# Editing a minibinder against a DUF177 domain-containing protein

A site that combines an exposed strand edge with an oily patch poses two chemical problems: backbone groups need hydrogen-bond partners, and nonpolar side chains need cover from water. The target here, a DUF177 domain-containing protein from unclassified Elusimicrobiota, presented both to a 65-residue minibinder. All structures and outcomes are computed predictions, untested by experiment.

Target sequence: MDTLKILIEELKQAGTLKDTIASWVCPGVEDIVRRQKLSVSWTAALIDDEVLVTGEIAGDITLECGRCVEEYSSPVLIKFQQAYPATVPEIDLQDELRQLLILHVPLKPLCKTECAGICQVCGKNRNLAPCRCPTGFPDQRWEKLKLKK

Starting binder: GKLIIYIFRINKDEYKVILELENDGPAYVRLRSAEYEVREEELDQFLENVKRRFKGYEIEIFRYQ

Predicted starting complex, target first:
Amino acid sequence: MDTLKILIEELKQAGTLKDTIASWVCPGVEDIVRRQKLSVSWTAALIDDEVLVTGEIAGDITLECGRCVEEYSSPVLIKFQQAYPATVPEIDLQDELRQLLILHVPLKPLCKTECAGICQVCGKNRNLAPCRCPTGFPDQRWEKLKLKK
Amino acid sequence: GKLIIYIFRINKDEYKVILELENDGPAYVRLRSAEYEVREEELDQFLENVKRRFKGYEIEIFRYQ
């Protein structure tokens, strides 16, 4: 049984419905989320001709740092509130919750604000071990060419 | 899907950017957003990153002073 589907006929008879999914796996996010440990809770209430669904996505996701490429855990708490016409036979929250998670993931994940990143020369994580590789400082001959141009 | 991007200038150097998902399913109310503070010199790259994340979405941008 899919607990992210809300049958409107059941809601009409009960007035309110709610559920908690202790282990929810969001589909289609493998390219931005390495691992996920998420739960979802929701409550649906019928008010006149509308269904109000409120709830939250909670837990942790594993992301890859955009600078040093190390994996790190990022907490998730996404609260949501959606309204639907009561004329539909069912409400499927799956795709909407997927979109909420996609919106939540940082556009450039960073394991920490001051991440030093990866050395371009040796490939080492500078947060763990500093290196003395050349960093590509401007060549003085390039500076002279800029001035003449 | 549809993504709406609101851009508000905070001061001479920074913008507040709000991303809002619009659902074209049965839901009527948009209640999903994310907020960012973005420096002016980084705004263009930020918007390109948003477009890459939401490839395939219809995107509408509103800029405010």

In the starting model, binder Y28 formed a backbone hydrogen bond with target strand residue A83. Binder L21, R32 and F54 lay against the target helix spanning E96 to H104, while binder Y36, F46 and R53 gathered around target loop residue L107. Each design was made from the best design so far and compared with it, and only improvements were carried forward.

## Design 1: N23D, A27Q, R32N, S33K

The N23D, A27Q, R32N, S33K variant was predicted to perform worse than the starting binder. Binder A27 had rested on target Y84, and binder loop residue R32 had formed a salt bridge with target E96. Neutral asparagine cannot keep that bridge, but the variant could not be placed reliably, and no single edit could be blamed.

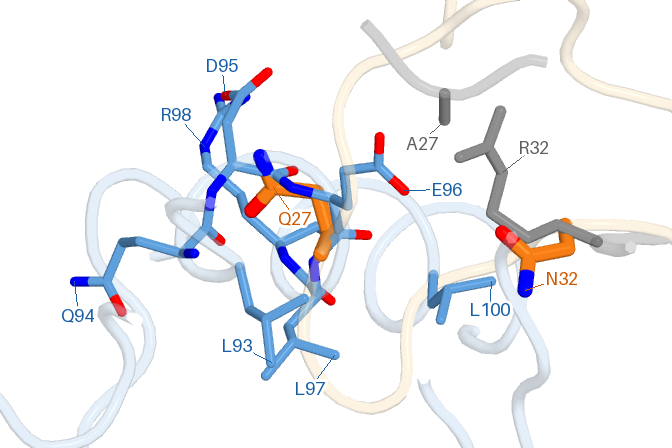
R32N and A27Q overlaid on the earlier pose near target E96 and L100, with old side chains gray, new ones orange and target residues blue. Only one of the repeated predictions is pictured each time, with dashes for its possible hydrogen bonds; the text counts only contacts that most of the models share.

## Design 2: L31Y, R53F

The computed consequence of L31Y with R53F was a loss in binding. From the binder's helix, R53 had touched target I32 and L107 and hydrogen-bonded to the backbone of target I102, V105 and P106. Phenylalanine's side chain cannot donate those bonds, which may explain why no dependable complex emerged.

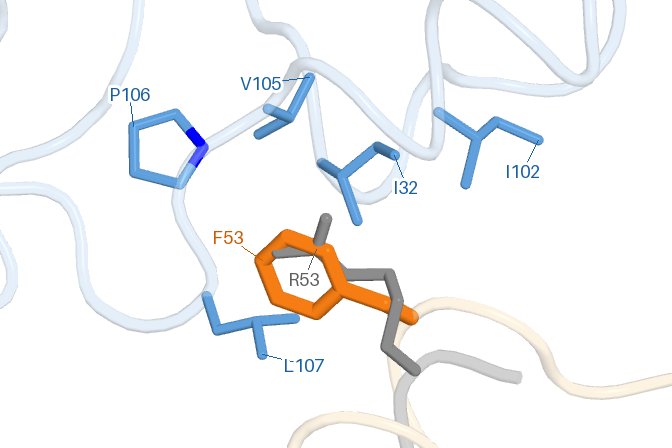
R53F beside target I32, I102, V105, P106 and L107.

## Design 3: S33E, A34I, R53M, Y57T

With S33E, A34I, R53M and Y57T, the binder's predicted hold was weaker, and its placement uncertain. Binder S33 and A34 had only grazed target L103, as binder Y57 had target Q99. Suspicion therefore fell on R53M, since methionine mimics arginine's flexible stem but lacks its polar tip.

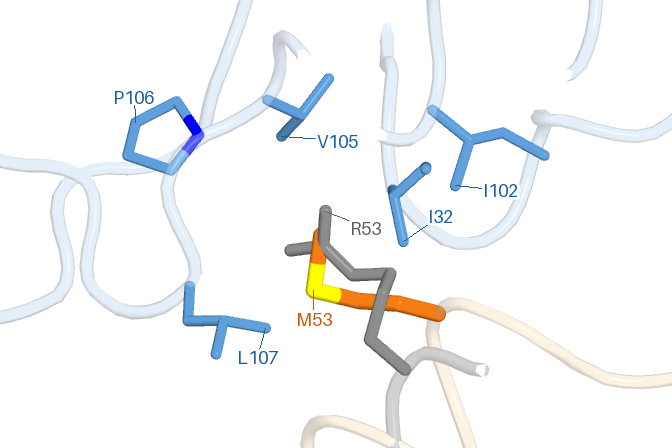
R53M among target I32, I102 and V105 to L107.

## Design 4: L19W, N23Y, Y28Q, V50I

Together, L19W, N23Y, Y28Q and V50I hindered predicted binding. Binder strand residue Y28 had leaned on target P85, while the other positions made little or no contact. Losing that ring or adding bulk elsewhere could have hurt, but the modelled complex was too uncertain to tell.

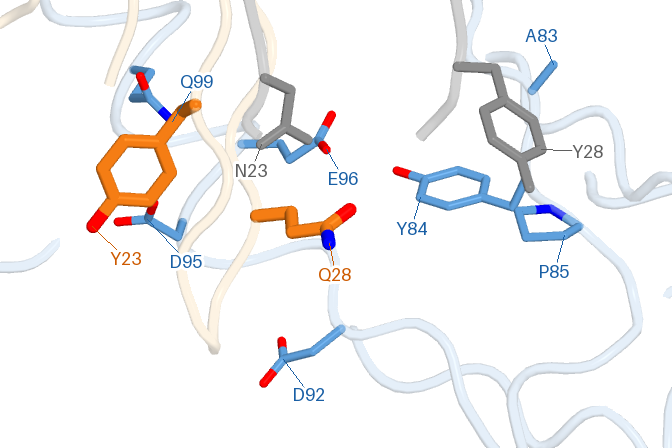
Y28Q and N23Y overlaid on the earlier pose near target A83 to P85, E96 and Q99.

## Design 5: L21M, N23L, Y28F, N49Y

The L21M, N23L, Y28F, N49Y variant fared worse in prediction than the best design so far. Binder strand residue L21 had fitted against target Q99 and L103, a spot that floppier methionine might fill less well. Y28F removed only a hydroxyl. Without a trustworthy arrangement, the cause stayed unresolved.

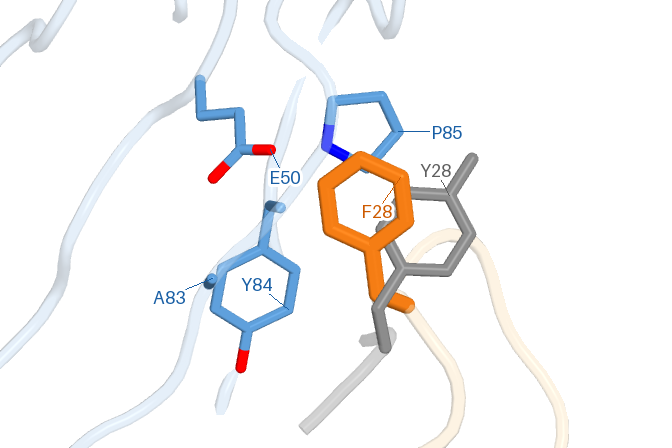
Y28F near target E50, A83, Y84 and P85.

## Design 6: A34L, R53E

A34L with R53E brought a predicted loss in complex formation, and no convincing bound structure. Binder A34 had brushed target L103. Glutamate at binder position 53 would offer negative charge to backbone carbonyls that had accepted arginine's hydrogen bonds, a likely mismatch.

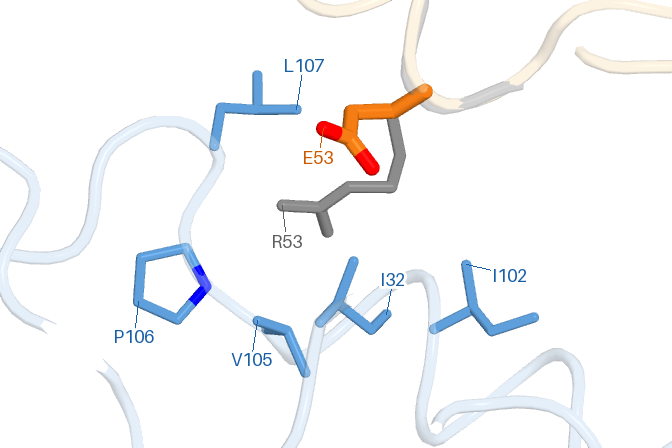
R53E overlaid on the earlier pose beside target I32, I102 and V105 to L107.

## Design 7: G1S, P26V

With G1S and P26V, the binder's modelled hold was stronger, and both edits were kept. Binder S1 hydrogen-bonded to target Q99, where glycine had made no lasting contact. Binder loop residue P26 had sat against target Y84 and V88, whereas valine only skimmed P85 and V88. Binder Y36 also gained a hydrogen bond to the target's L107 backbone, so new polar contacts plausibly outweighed lighter packing.

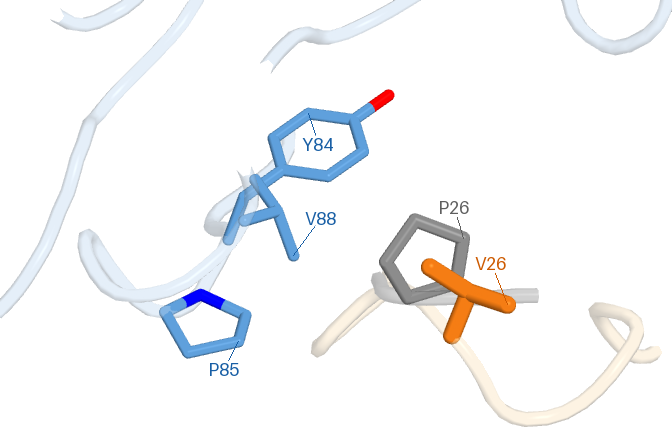
P26V beside target Y84, P85 and V88.

## Design 8: L19F, R32K, A34T, Y57N

For this binder, L19F, R32K, A34T and Y57N hindered predicted binding. Binder F19 settled on target L103 and L107, binder T34 retained contact with L103, and binder N57 hydrogen-bonded to target Q99. However, the binder shifted, its residue 32 left target L100, and its Y28 lost the backbone bond to target A83. The local gains apparently did not cover these costs.

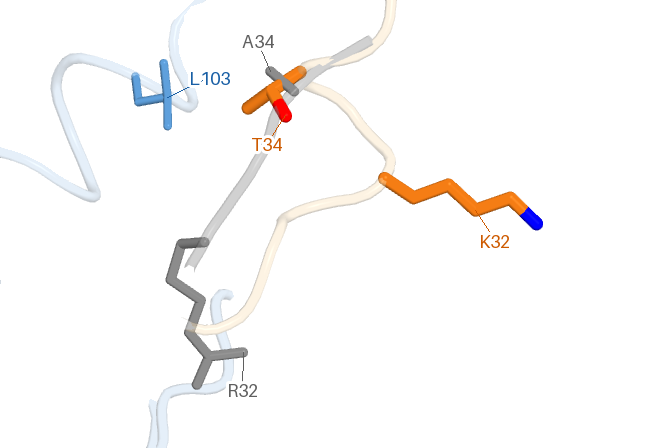
R32K and A34T with target L103, the old binder overlaid on the new pose.

## Design 9: Y28V, F46I

The Y28V, F46I variant was predicted to perform worse than the best design so far. Both smaller residues kept their respective target partners, A83 and L107, and binder E42 gained a salt bridge with target K108. The cost may have been indirect: binder A34 lost its contact with target L103, and binder Y36 its bond to the target backbone.

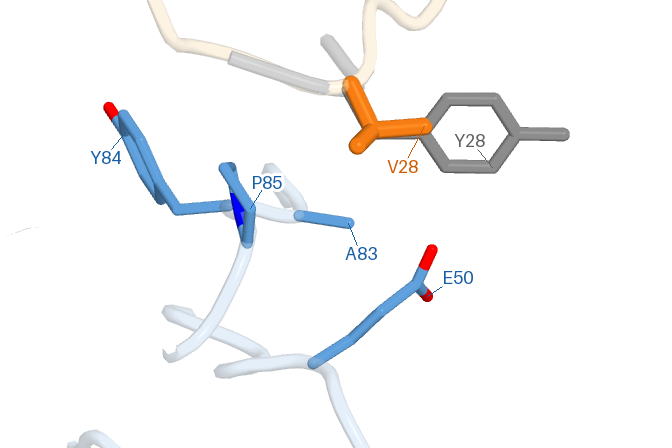
Y28V near target E50 and A83 to P85.

## Design 10: R30E, R53F

R30E with R53F produced a large loss in predicted binding, leaving no reliable placement. Binder strand residue R30, which had lain against target Q81, reversed its charge, while binder position 53 again lost its side-chain hydrogen-bond donors. Either could have contributed.

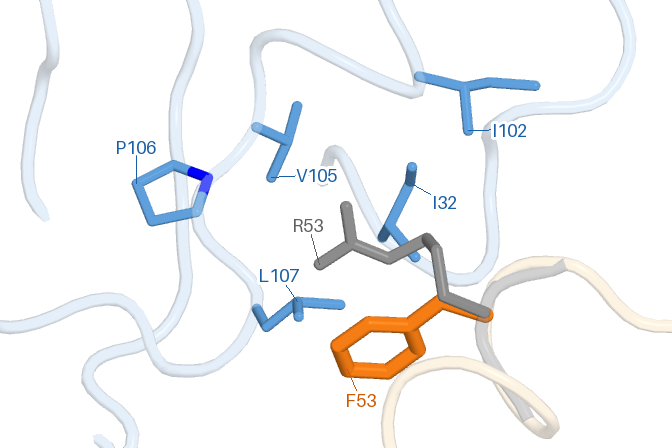
R53F overlaid on the earlier pose among target I32, I102 and V105 to L107.

## Design 11: L21P, F46Y, V50I, Y57K

With L21P, F46Y, V50I and Y57K, the expected hold was far weaker, and the binder's position unclear. Binder L21 had covered target Q99 and L103, and binder F46 and V50 had met target L107. Proline lacks a backbone NH and often disrupts strands, making L21P a reasonable but unproven suspect.

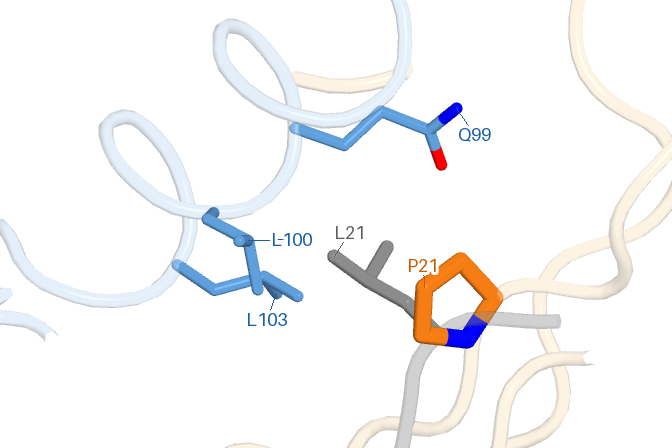
L21P beside target Q99, L100 and L103.

## Design 12: Y36G, R39I

Y36G with R39I greatly hindered predicted binding, and no credible complex remained. Binder Y36 had both covered target L107 and bonded to its backbone, whereas binder R39 had no regular partner. Glycine removes that side chain and tends to loosen strands, so Y36G was the likelier cause.

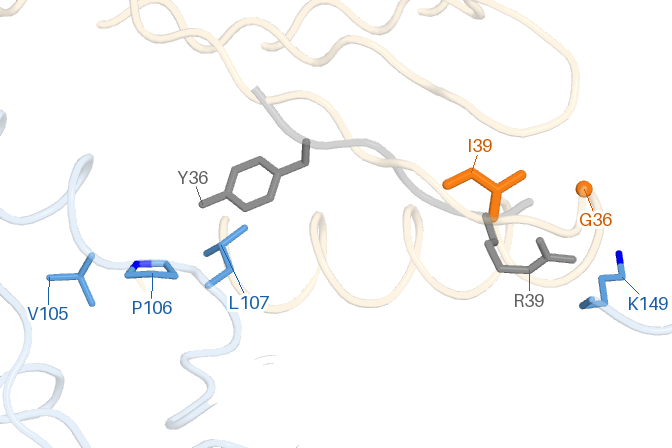
Y36G and R39I overlaid on the earlier pose near target V105 to L107 and K149.

## Design 13: E22V, V29A

The E22V, V29A variant performed worse in prediction than the best design so far. Binder position 22 had no consistent contact before or after. Binder strand residue V29 had pressed on target Q82, which alanine scarcely reached, and binder Y36 lost its bond to target L107. Both losses may have mattered.

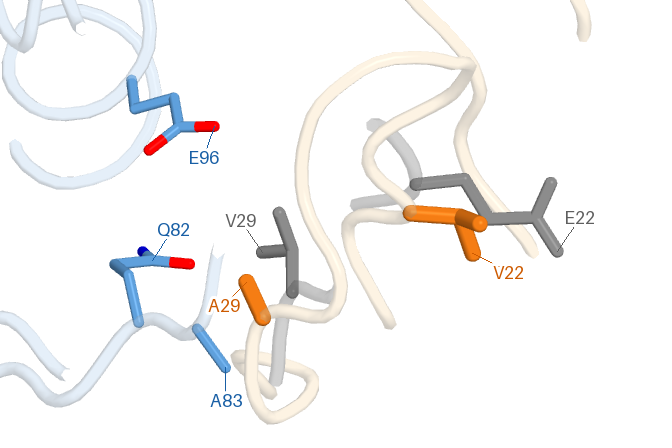
V29A and E22V with target Q82, A83 and E96.

## Design 14: L21M, R53E

The computed result of L21M with R53E was a loss in binding. The binder adopted a different pose, with its M21 on target D139 and W142 and its E53 against target R141, salt-bridged to K144. These contacts seemed a poor substitute for the original ones along the target's helix and loop.

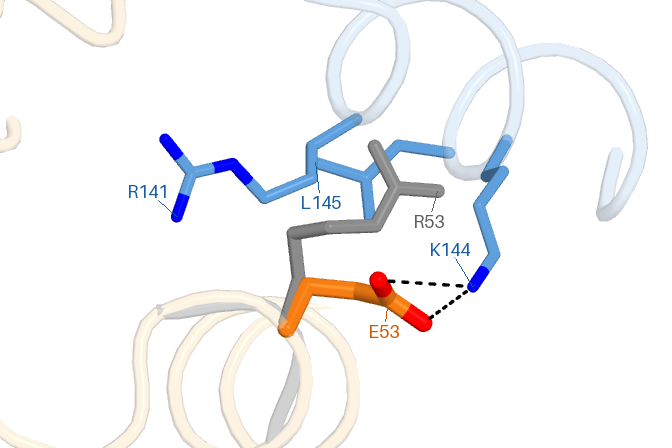
R53E near target R141, K144 and L145, the old binder overlaid on the new pose.

## Design 15: A27K, R30Y

With A27K and R30Y, the predicted hold was far stronger, and both edits were carried forward. Binder A27 had rested on target Y84; lysine formed a salt bridge with target E50 and took over the backbone bond to target A83 from binder Y28. Binder Y30 spread across target K79, F80 and Q81, where arginine had met only Q81. This rearranged strand pairing probably outweighed the packing lost at binder V29 and V50, though neither edit was tested alone.

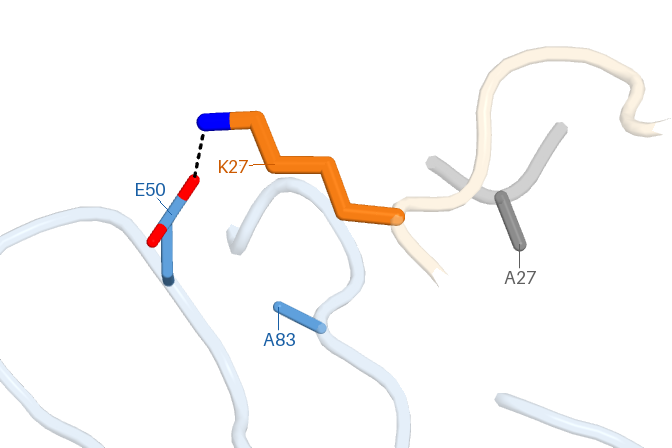
A27K with target E50 and A83, the old binder overlaid on the new pose.

## Design 16: N23S, L31G

N23S with L31G hindered predicted binding. Neither binder loop position had held a stable contact; now S23 brushed target E96 and Q99, and G31 grazed target K79, F80 and L100. Binder Y30 even gained a backbone bond with target Q81. The contacts did not explain the decline.

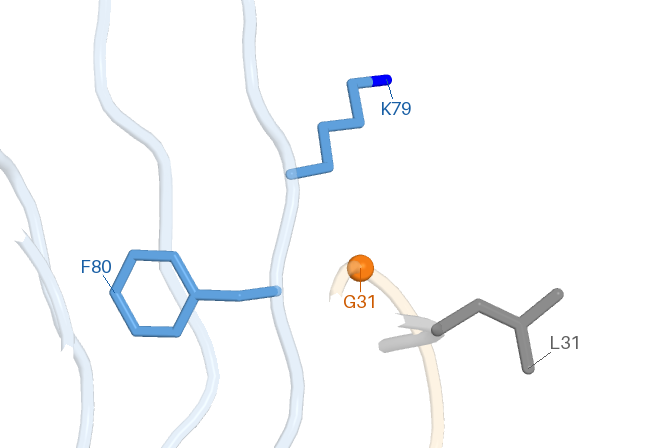
L31G near target K79 and F80, the old binder overlaid on the new pose.

## Design 17: R32N, N49L

The R32N, N49L variant was predicted to perform worse than the best design so far. Binder N32 stayed on target L100 but gave up the salt bridge to target E96. New hydrogen bonds to E96 from binder N23 and Y28, and contact between binder L49 and target K108, apparently did not compensate.

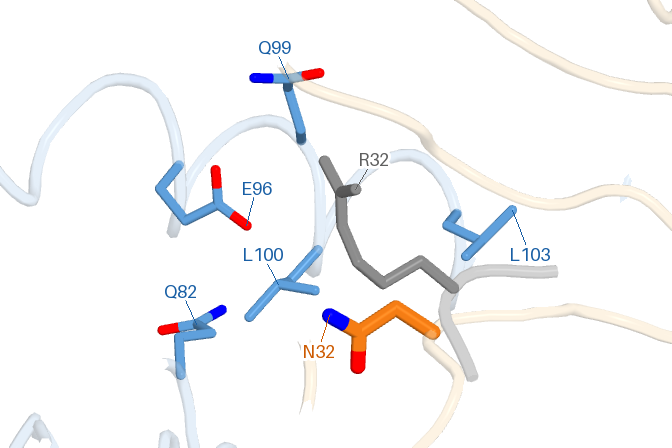
R32N among target Q82, E96, Q99, L100 and L103.

## Design 18: G25K, L31G, R32N, A34V

G25K, L31G, R32N and A34V yielded a predicted gain in binding and were kept. Binder strand residue V34 reached target H104 as well as L103, while binder K25, G31 and N32 made only glancing contacts. The salt bridge to target E96 disappeared, but binder N23 and V26 engaged that residue, and binder L21 added target L100. Smaller loop residues may have let valine sit closer. L31G and R32N had each appeared in a poorer design, so their value may depend on context.

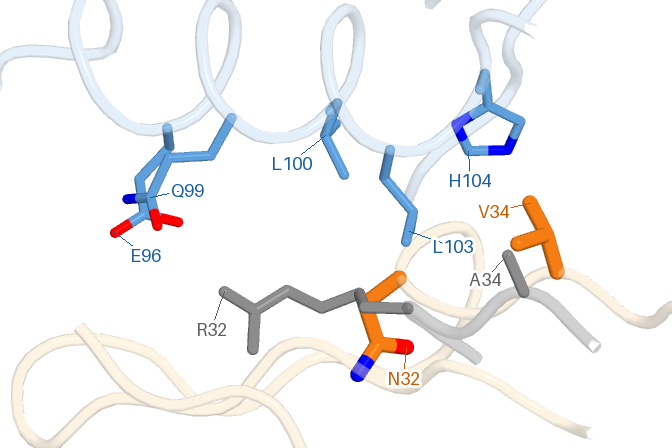
R32N and A34V beside target E96, Q99, L100, L103 and H104.

## The best design overall

Design 18 was the best overall, with predicted binding far better than at the start. It carried G1S, G25K, P26V, A27K, R30Y, L31G, R32N and A34V, and its interface was modelled with confidence.

Final binder: SKLIIYIFRINKDEYKVILELENDKVKYVYGNSVEYEVREEELDQFLENVKRRFKGYEIEIFRYQ

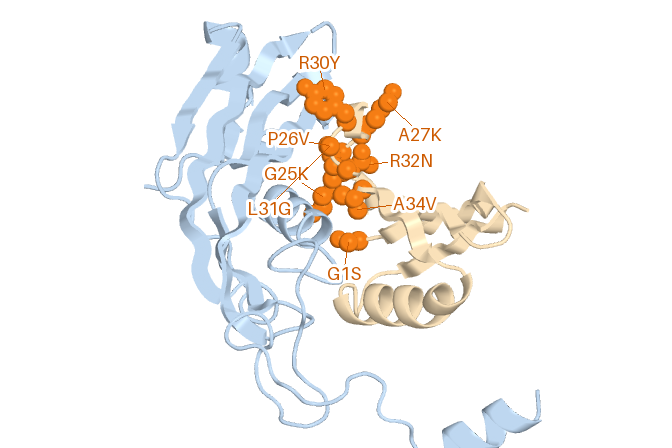
The whole final complex, with the target pale blue, the binder pale orange and side chains that differ from the start as orange spheres.

## What this target wants from a binder

Along the target's strand, the predictions favored backbone pairing, from binder K27 to target A83 and from binder V29 and Y30 to target Q81. Lysine at binder position 27 and tyrosine at 30 together gave the largest gain, although the salt bridge to target E50 was not among the final contacts. Binder Y28 supplied packing and hydrogen bonds between the target's strand and helix.

Over the target's helix, they favored nonpolar cover for L103 from binder L19, L21, V34 and F54. Polar groups lined the rim, with binder S1 and Y57 bonding to target Q99 and binder N23 to target E96.

At the target's loop, they favored binder aromatics Y36 and F46 around target L107, plus an arginine at binder position 53 to donate hydrogen bonds to the target backbone. Every design replacing that arginine fared worse, though always alongside other edits. With the same caveat, the predictions argued against proline or glycine at binder strand positions 21 and 36, and against gaining side-chain contacts at the expense of hydrogen bonds to the target's backbone.